# Antibody variants against prophage pi2 protein 23

The target is prophage pi2 protein 23: MMSDKRQGWLAELKAGDLVIIEYPRSSSTVKKVDKITPTGRINIESYVFNQNGLAMGWDYSAPRLAQYSTEAHQKIKDYRKRNVLALELRNKNFKSLPLEKLVKIKEIIEGSGDE

The starting antibody Fv has a heavy chain (HC) and a light chain (LC), each numbered sequentially: VH: EVQLVESGGGLVQPGGSLRLSCAASGFTFSKYYMNWVRQAPGKGLEWVGEIKLLLDGMTTHYAESVKGRFTISRDDSKNSLYLQMNSLKTEDTAVYYCARLDAGPAPPKEGGGGKQPWGQGTTVTVSS VL: DIVMTQTPLSLSVTPGQPASISCKSSQSLLSKFGITWLNWVLQKPGQSPQRLIYNASNRASGVPDRFSGSGSGTDFTLKISRVEAEDVGVYYCMQLLANVTFGQGTKLEIK

This is the structural model for those sequences.
Amino acid sequence: MMSDKRQGWLAELKAGDLVIIEYPRSSSTVKKVDKITPTGRINIESYVFNQNGLAMGWDYSAPRLAQYSTEAHQKIKDYRKRNVLALELRNKNFKSLPLEKLVKIKEIIEGSGDE
Amino acid sequence: EVQLVESGGGLVQPGGSLRLSCAASGFTFSKYYMNWVRQAPGKGLEWVGEIKLLLDGMTTHYAESVKGRFTISRDDSKNSLYLQMNSLKTEDTAVYYCARLDAGPAPPKEGGGGKQPWGQGTTVTVSS
Amino acid sequence: DIVMTQTPLSLSVTPGQPASISCKSSQSLLSKFGITWLNWVLQKPGQSPQRLIYNASNRASGVPDRFSGSGSGTDFTLKISRVEAEDVGVYYCMQLLANVTFGQGTKLEIK
């Protein structure tokens, strides 16, 4: 006799709902639930989460599900955008820019957090 | 099998620069955090730094002893990890290891259960 | 930085006898995910380090069952139930909760 024993916010999840996947030492992601099995397993892309929201097939350091909110989603988007922009700026060939732009960039970077 | 092979070590004068490389095979390199660890002659292991994944903006972290002088980068298309060392000091003399320490989001067992997640090392000597 | 303190720094052991190495961290290595970010590595003479134990108590693939890790929070122990000649080398504990740090190392020799 197999049964769905999900509790709390996890019990309310359905296919198509958004969730947050948290990683032990990495930034979180937002994903859509693909399927919920009769036994309460939660399929998201190549991951299968057990009814407690822990990824199956991991000995330790398993990713886990967290409840979606639009506030949390926006924080994840902002964090990723910040990291991608920082990488792009680090790789930019500043020698190819006009002096005027370099001066403005330096002023922005050296300005206080007032801006 | 997981294999990490460092190269680029050599003799350099204080204040000089050197670039180390690490060729990775036997696992999906782009899914794993990568690390540099060094060992000075007759001393213990010292972590140099880590680089995370593209989805994290390839964020790097460094030990205080090297911050501002060393830069870690990776090229996932070439399965390669790099360490750019600038303003080298005699205390940077060490064997430098490339290591997969499995502190990231990918499964630790990929590549044969995590055997030999350290390379053989490359020697950097900083002296006048 | 999380400080890792190993004791003893040197061991001389008769073959077949047990050995025990202690590692203490300056703060708890238990994460909110229930993961204890403590590994043990061995560096045999003339070799690069190799992983022995991860998550405080899990043996890496190919590590003999005479090696065991235990402990939680800030106090950790590596035990070798019967030391063999091939076990000589330097043992390091290391934490991965934050920027990685190593203990000072414990040199194991055969008496």
């Amino acid at each position: 006799m197999m049964s769905d024993k999900r509790q709390g916010w996890l019990a309310e999840l359905k296919a198509g709902d958004l969730v947050i996947i948290e990683y032990p030492r990495s930034s979180s992601t937002v994903k859509k639930v693909d399927k919920i099995t009769p036994t309460g397993r939660i399929n998201i892309e190549s991951y299968v989460f057990n009814q407690n929201g822990l990824a199956m097939g991991w000995d330790y350091s398993a990713p886990r599900l967290a409840q979606y909110s639009t506030e949390a989603h926006q924080k994840i988007k902002d964090y990723r955008k910040r990291n991608v922009l920082a990488l792009e700026l680090r790789n930019k060939n500043f020698k190819s820019l006009p002096l005027e732009k370099l001066v403005k960039i330096k002023e922005i970077i050296e300005g206080s957090g007032d801006e | 099998e997981v294999q990490l092979v460092e190269s680029g070590g050599g003799l350099v004068q204080p204040g000089g620069s050197l670039r180390l490389s690490c060729a990775a095979s036997g696992f999906t390199f782009s899914k794993y955090y990568m690390n540099w660890v060094r060992q000075a002659p007759g001393k213990g292991l010292e972590w140099v730094g880590e680089i995370k994944l593209l989805l994290d903006g390839m964020t790097t972290h460094y030990a205080e002893s090297v911050k501002g002088r060393f830069t870690i980068s990776r090229d996932d298309s070439k399965n390669s990890l790099y360490l750019q060392m600038n303003s080298l000091k005699t205390e940077d003399t060490a064997v430098y290891y490339c290591a997969r320490l499995d502190a990231g989001p990918a499964p630790p067992k990929e590549g044969g259960g995590g055997k030999q997640p350290w390379g053989q090392g490359t020697t950097v000597t900083v002296s006048s | 930085d999380i400080v890792m303190t190993q004791t003893p720094l040197s061991l001389s052991v008769t073959p077949g006898q047990p050995a025990s190495i202690s590692c203490k961290s300056s703060q708890s290595l238990l994460s909110k995910f229930g993961i204890t970010w403590l590994n043990w590595v061995l560096q045999k003479p003339g070799q690069s380090p190799q992983r022995l134990i991860y998550n405080a108590s899990n043996r890496a693939s190919g590590v003999p069952d005479r090696f065991s890790g235990s402990g939680s929070g800030t106090d950790f122990t590596l035990k070798i139930s019967r030391v063999e000649a091939e076990d000589v080398g330097v043992y390091y504990c290391m934490q991965l909760l934050a920027n990685v740090t190593f203990g000072q190392g414990t040199k194991l020799e055969i008496k």

All structures and binding effects described here are computed predictions, not laboratory measurements.

## LC phenylalanine 33 to asparagine

True or false: changing LC phenylalanine 33 to asparagine makes little difference to binding? False: predicted binding deteriorates relative to the starting design, our running best.

This CDR-L1 replacement trades a large aromatic ring for a small polar amide. Neither version is placed reliably on the target, so no particular contact can be blamed.

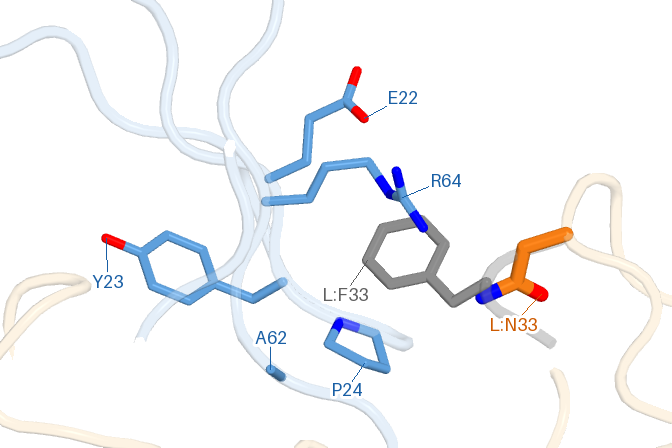
LC phenylalanine 33 to asparagine, with the old side chain in gray, the new one in orange, and target Glu22, Tyr23, Pro24 and Arg64 in blue. Only one of the repeated predictions is pictured each time, with dashes for its possible hydrogen bonds; some don't hold up in repeat predictions, and the text doesn't count them.

## LC phenylalanine 33 to methionine

How does LC phenylalanine 33 to methionine compare with the running best? Its predicted affinity falls short.

Methionine is hydrophobic too, but flexible where phenylalanine is flat and rigid. The binding geometry remains uncertain, though the result suggests that greasiness alone is not enough here.

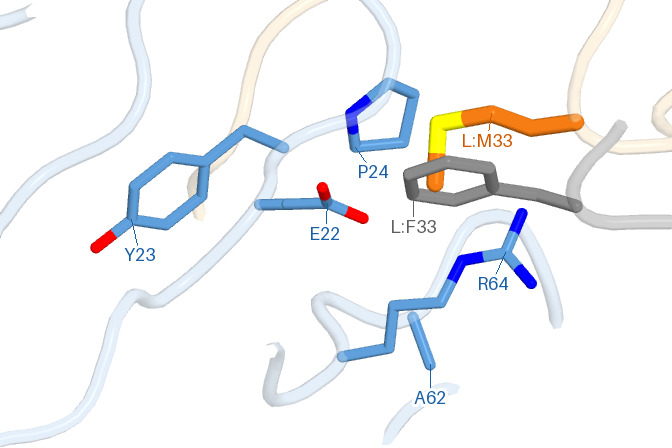
LC phenylalanine 33 to methionine, beside target Glu22, Tyr23, Pro24 and Arg64.

## HC lysine 109 to isoleucine

Does HC lysine 109 to isoleucine undermine the running best? No, it keeps pace in the prediction.

The isoleucine finds no consistent partner on the target, which may be why removing this CDR-H3 charge matters little. Lysine stays.

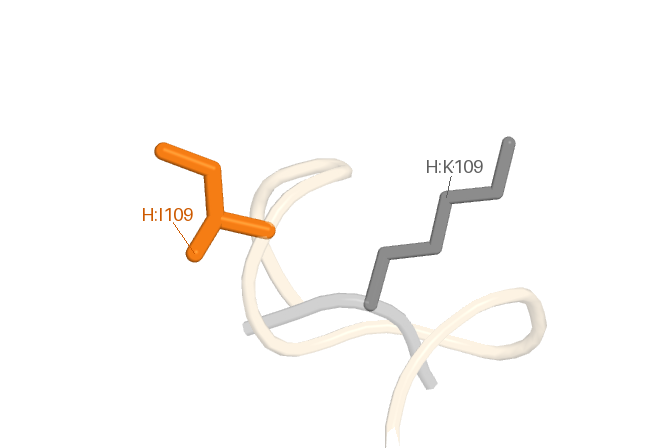
HC lysine 109 to isoleucine, with the old binder overlaid on the new pose and no target residue close enough to draw.

## HC methionine 58 to serine

Should HC methionine 58 to serine be avoided? Not necessarily: the computed effect is neutral.

CDR-H2 seems to tolerate a shorter, more polar side chain here, although there is no dependable pose to show why. Methionine is retained.

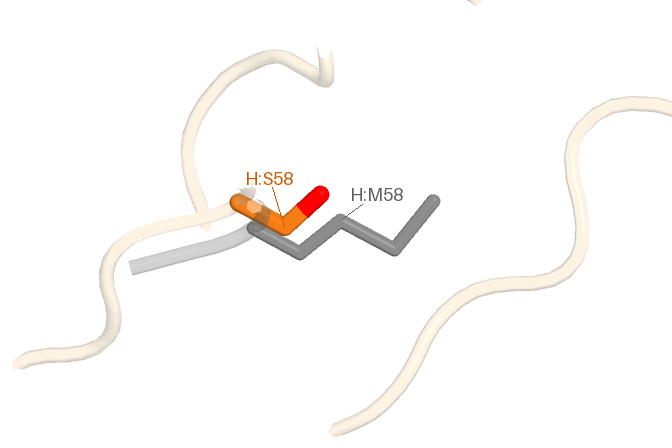
HC methionine 58 to serine, with the old binder overlaid on the new pose and no target residue within drawing range.

## LC leucine 97 to lysine

Is LC leucine 97 to lysine cause for worry? No, it is predicted to leave binding about the same.

The new CDR-L3 lysine makes no lasting contact with the target, so its charge may simply face solvent. The running best keeps leucine.

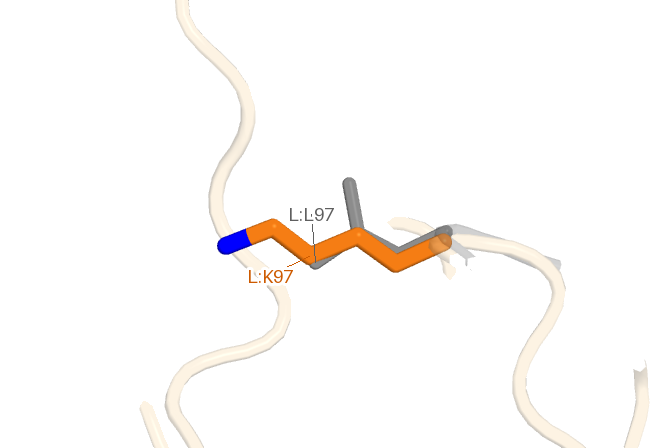
LC leucine 97 to lysine, with no target residue near enough to show.

## LC phenylalanine 33 to arginine

True or false: LC phenylalanine 33 to arginine leaves binding much as it was? False: modelled binding worsens.

Arginine offers bulk and a flat end group, but also a positive charge. The contacts are unresolved, yet the asparagine, methionine and arginine results together suggest a preference for the aromatic ring.

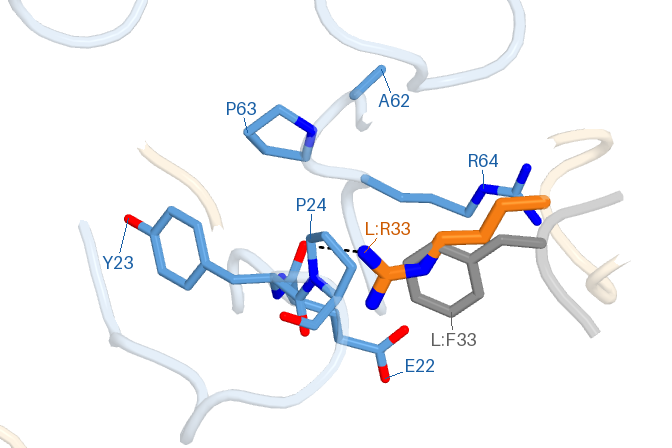
LC phenylalanine 33 to arginine, near target Glu22, Tyr23, Pro24, Pro63 and Arg64.

## HC lysine 52 to glutamate

Where does HC lysine 52 to glutamate stand against the running best? It trails in predicted affinity.

This replacement reverses a charge in CDR-H2 and shortens the side chain. Either could disturb the loop or its fit, but the placement is too uncertain to tell.

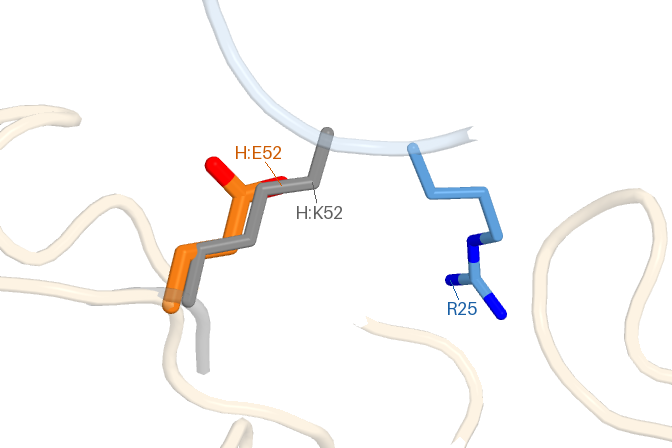
HC lysine 52 to glutamate, beside target Arg25.

## HC glycine 57 to leucine and LC phenylalanine 33 to valine

Does pairing HC glycine 57 to leucine with LC phenylalanine 33 to valine set the running best back? Yes, binding is expected to weaken.

Leucine restricts a flexible backbone position in CDR-H2, while valine removes the CDR-L1 ring. The loss fits the other LC Phe33 variants, but with two replacements and no trustworthy pose, it cannot be assigned to either.

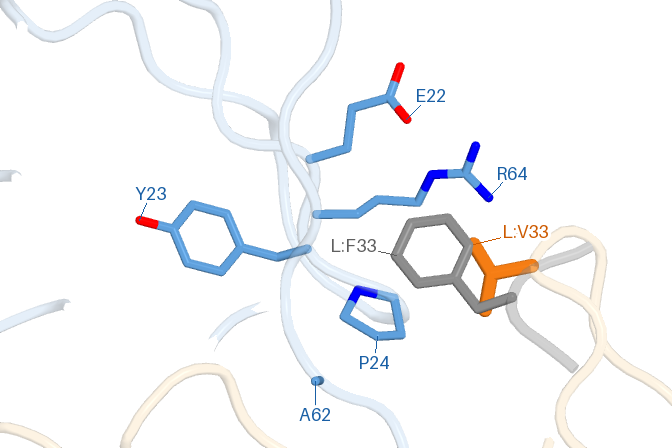
LC phenylalanine 33 to valine, with target Glu22, Tyr23, Pro24 and Arg64.

## HC aspartate 56 to glutamine

Is HC aspartate 56 to glutamine one to avoid? Not necessarily, since predicted binding holds level.

Glutamine drops the negative charge but can still form hydrogen bonds. Neither version docks convincingly, so this only hints that the charge is dispensable. Aspartate stays.

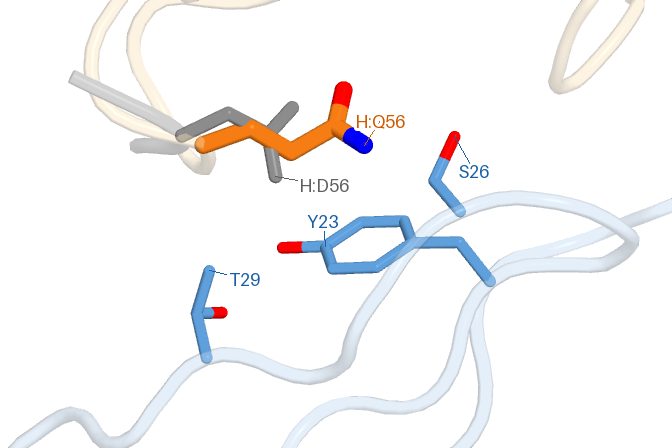
HC aspartate 56 to glutamine near target Tyr23, Ser26 and Thr29, with the old binder overlaid on the new pose.

## HC proline 105 to threonine and HC proline 108 to serine

Should we worry about changing HC proline 105 to threonine and HC proline 108 to serine together? No, the pair is predicted to enhance binding, and it becomes the running best.

The antibody now has a credible pose. HC Thr105 rests against target Tyr23, and its backbone hydrogen-bonds to target Tyr47. HC Ser108 lies against target Trp58 and hydrogen-bonds to the target backbone at Gly57 and Asp59. Removing two rigid prolines may let CDR-H3 settle onto this surface, but the variant does not separate their contributions.

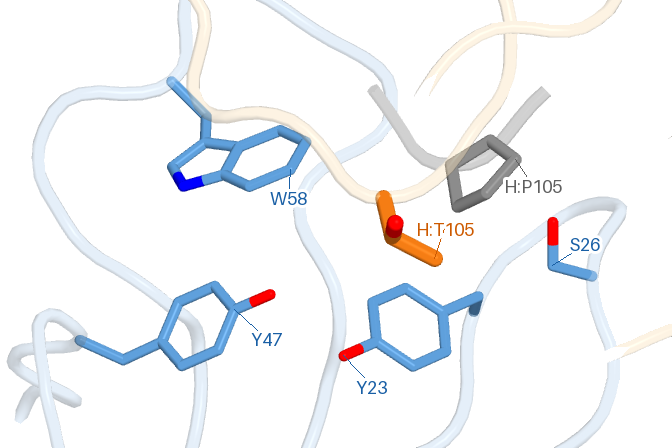
HC proline 105 to threonine, among target Tyr23, Ser26, Tyr47 and Trp58.

## HC aspartate 56 to leucine

True or false: HC aspartate 56 to leucine hardly affects binding? False: computed binding declines.

In the running best, HC Asp56 sits against target Ser26 and hydrogen-bonds to both the side chain and backbone of target Ser27. Leucine's side chain cannot make those bonds, and the pose becomes uncertain. Since glutamine is tolerated in the starting design, polarity may matter more here than charge.

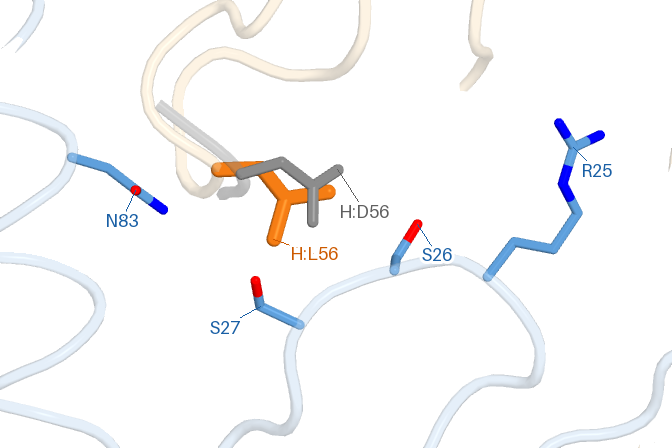
HC aspartate 56 to leucine near target Arg25, Ser26, Ser27 and Asn83, with the variant overlaid on the earlier design's pose.

## HC tyrosine 33 to phenylalanine

How does HC tyrosine 33 to phenylalanine measure up? It outperforms the running best in predicted affinity and is carried forward.

This CDR-H1 tyrosine leans on target Arg25 and hydrogen-bonds to the target backbone at Arg25 and Ser26, as well as to that serine's side chain. Phenylalanine gives up those bonds and packs against both residues. Elsewhere, HC Ser108 gains a backbone-to-backbone hydrogen bond with target Gly57. A partly buried hydroxyl must repay the cost of shedding water, so the plain ring may be the better bargain.

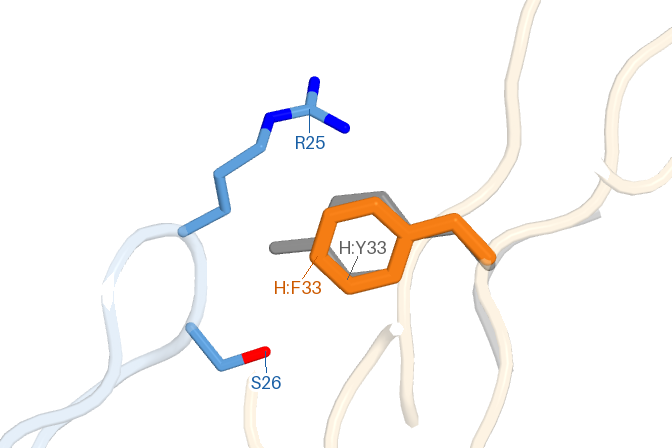
HC tyrosine 33 to phenylalanine, beside target Arg25 and Ser26.

## HC glycine 57 to arginine and LC isoleucine 35 to leucine

Does HC glycine 57 to arginine, combined with LC isoleucine 35 to leucine, undermine the running best? Yes, predicted binding falls sharply.

HC Gly57 only grazes target Asn83 and Leu87, while LC Ile35 in CDR-L1 nestles against target Pro24, Tyr60 and Ser61. The variant has no reliable placement. Arginine might crowd the target helix, or leucine's different branching might spoil a close fit, but neither is tested alone.

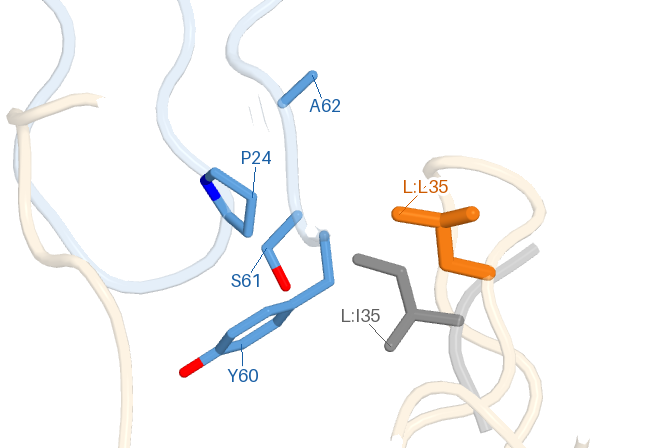
LC isoleucine 35 to leucine, among target Pro24, Tyr60, Ser61 and Ala62.

## HC serine 108 to proline

Should we steer clear of HC serine 108 to proline? No, it boosts predicted binding, and the restored proline joins the running best.

Serine's hydrogen bonds to target Gly57 and Asp59 give way to proline packing against target Gly57 and Trp58. Neighboring HC Pro107 leaves target Trp58 and picks up target Ser46, while LC Arg51 and LC Ser61 each gain a hydrogen bond with target Asp59.

Proline rings often sit well against aromatic side chains, which may explain the gain. This also points to HC Thr105 as the useful half of the earlier pair, although HC position 33 has changed in between.

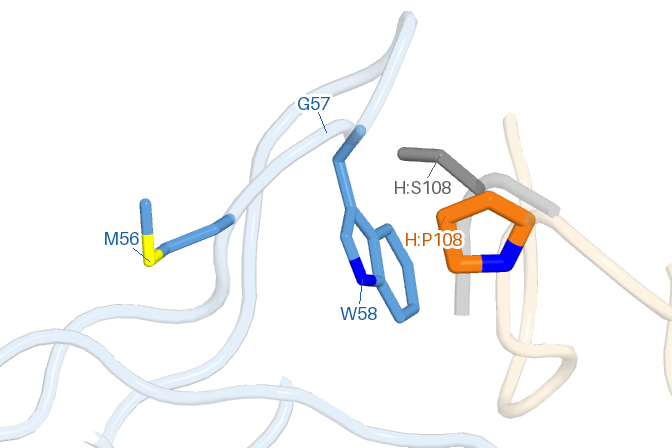
HC serine 108 to proline near target Met56, Gly57 and Trp58, with the old binder overlaid on the new pose.

## HC proline 107 to glutamate

Is HC proline 107 to glutamate a reason for concern? Yes, binding is predicted to worsen, so proline stays.

Glutamate preserves the packing against target Ser46 and Tyr47 and adds a hydrogen bond to that serine, but brings its negative charge close to target Glu45. The backbones of HC Gly112 and HC Gly114 gain bonds to target Tyr60 and Asp59, respectively. Meanwhile, LC Tyr54 loses its packing against target Tyr60, and LC Ser61 its bond to target Asp59. Repulsion and these losses plausibly outweigh the new bonds.

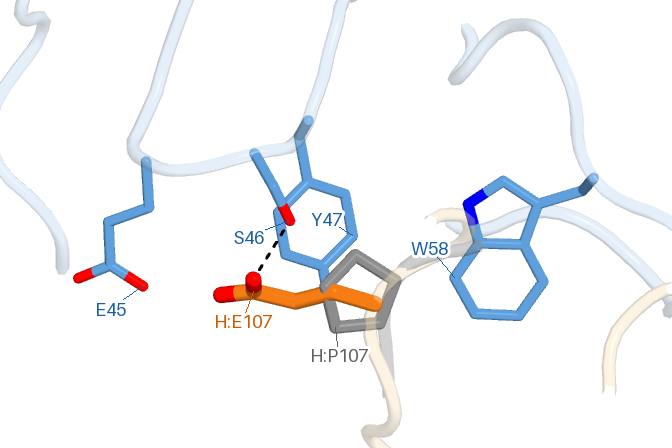
HC proline 107 to glutamate, beside target Glu45, Ser46, Tyr47 and Trp58.

## The overall best design

The best design carries HC tyrosine 33 to phenylalanine and HC proline 105 to threonine: VH: EVQLVESGGGLVQPGGSLRLSCAASGFTFSKYFMNWVRQAPGKGLEWVGEIKLLLDGMTTHYAESVKGRFTISRDDSKNSLYLQMNSLKTEDTAVYYCARLDAGTAPPKEGGGGKQPWGQGTTVTVSS VL: DIVMTQTPLSLSVTPGQPASISCKSSQSLLSKFGITWLNWVLQKPGQSPQRLIYNASNRASGVPDRFSGSGSGTDFTLKISRVEAEDVGVYYCMQLLANVTFGQGTKLEIK

It is predicted to bind far better than the start, with moderate confidence in the modelled interface.

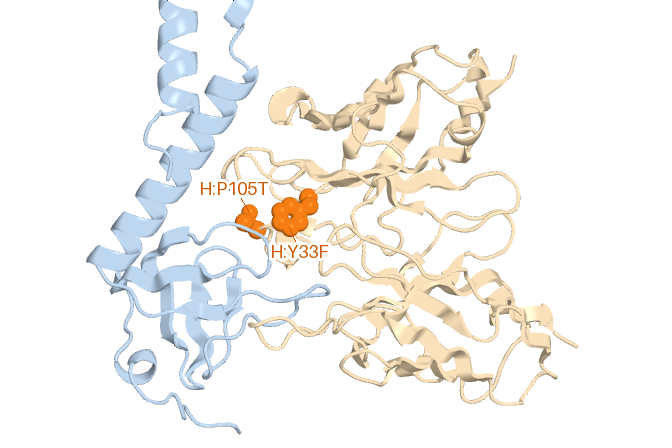
The final complex, with the target in pale blue, the binder in pale orange and the side chains that differ from the start as orange spheres.

## What this target wants from a binder

The predictions favor aromatic packing around target residues 22 to 26, supplied by HC Phe33, LC Phe33 and LC Trp37, with branched LC Ile35 alongside. Acidic HC Glu50 and HC Asp102 form salt bridges with target Arg25, though neither is varied here. HC position 56 appears to need a polar partner for target Ser26 and Ser27.

In CDR-H3, they favor compact side chains against the target's aromatic residues: HC Thr105 at Tyr23, HC Pro107 at Tyr47 and HC Pro108 at Trp58. HC Arg100, LC Arg51 and LC Tyr54 add polar bonds and packing around target Asp59 and Tyr60.

They disfavor removing the LC Phe33 ring, putting leucine at HC position 56, placing an acid near target Glu45, and combining HC Arg57 with LC Leu35. They also prefer lysine to glutamate at HC position 52 despite nearby target Arg25, perhaps because lysine hydrogen-bonds to that residue's backbone. At HC positions 33 and 108, the predictions favor a well-fitted ring over extra side-chain hydrogen bonds.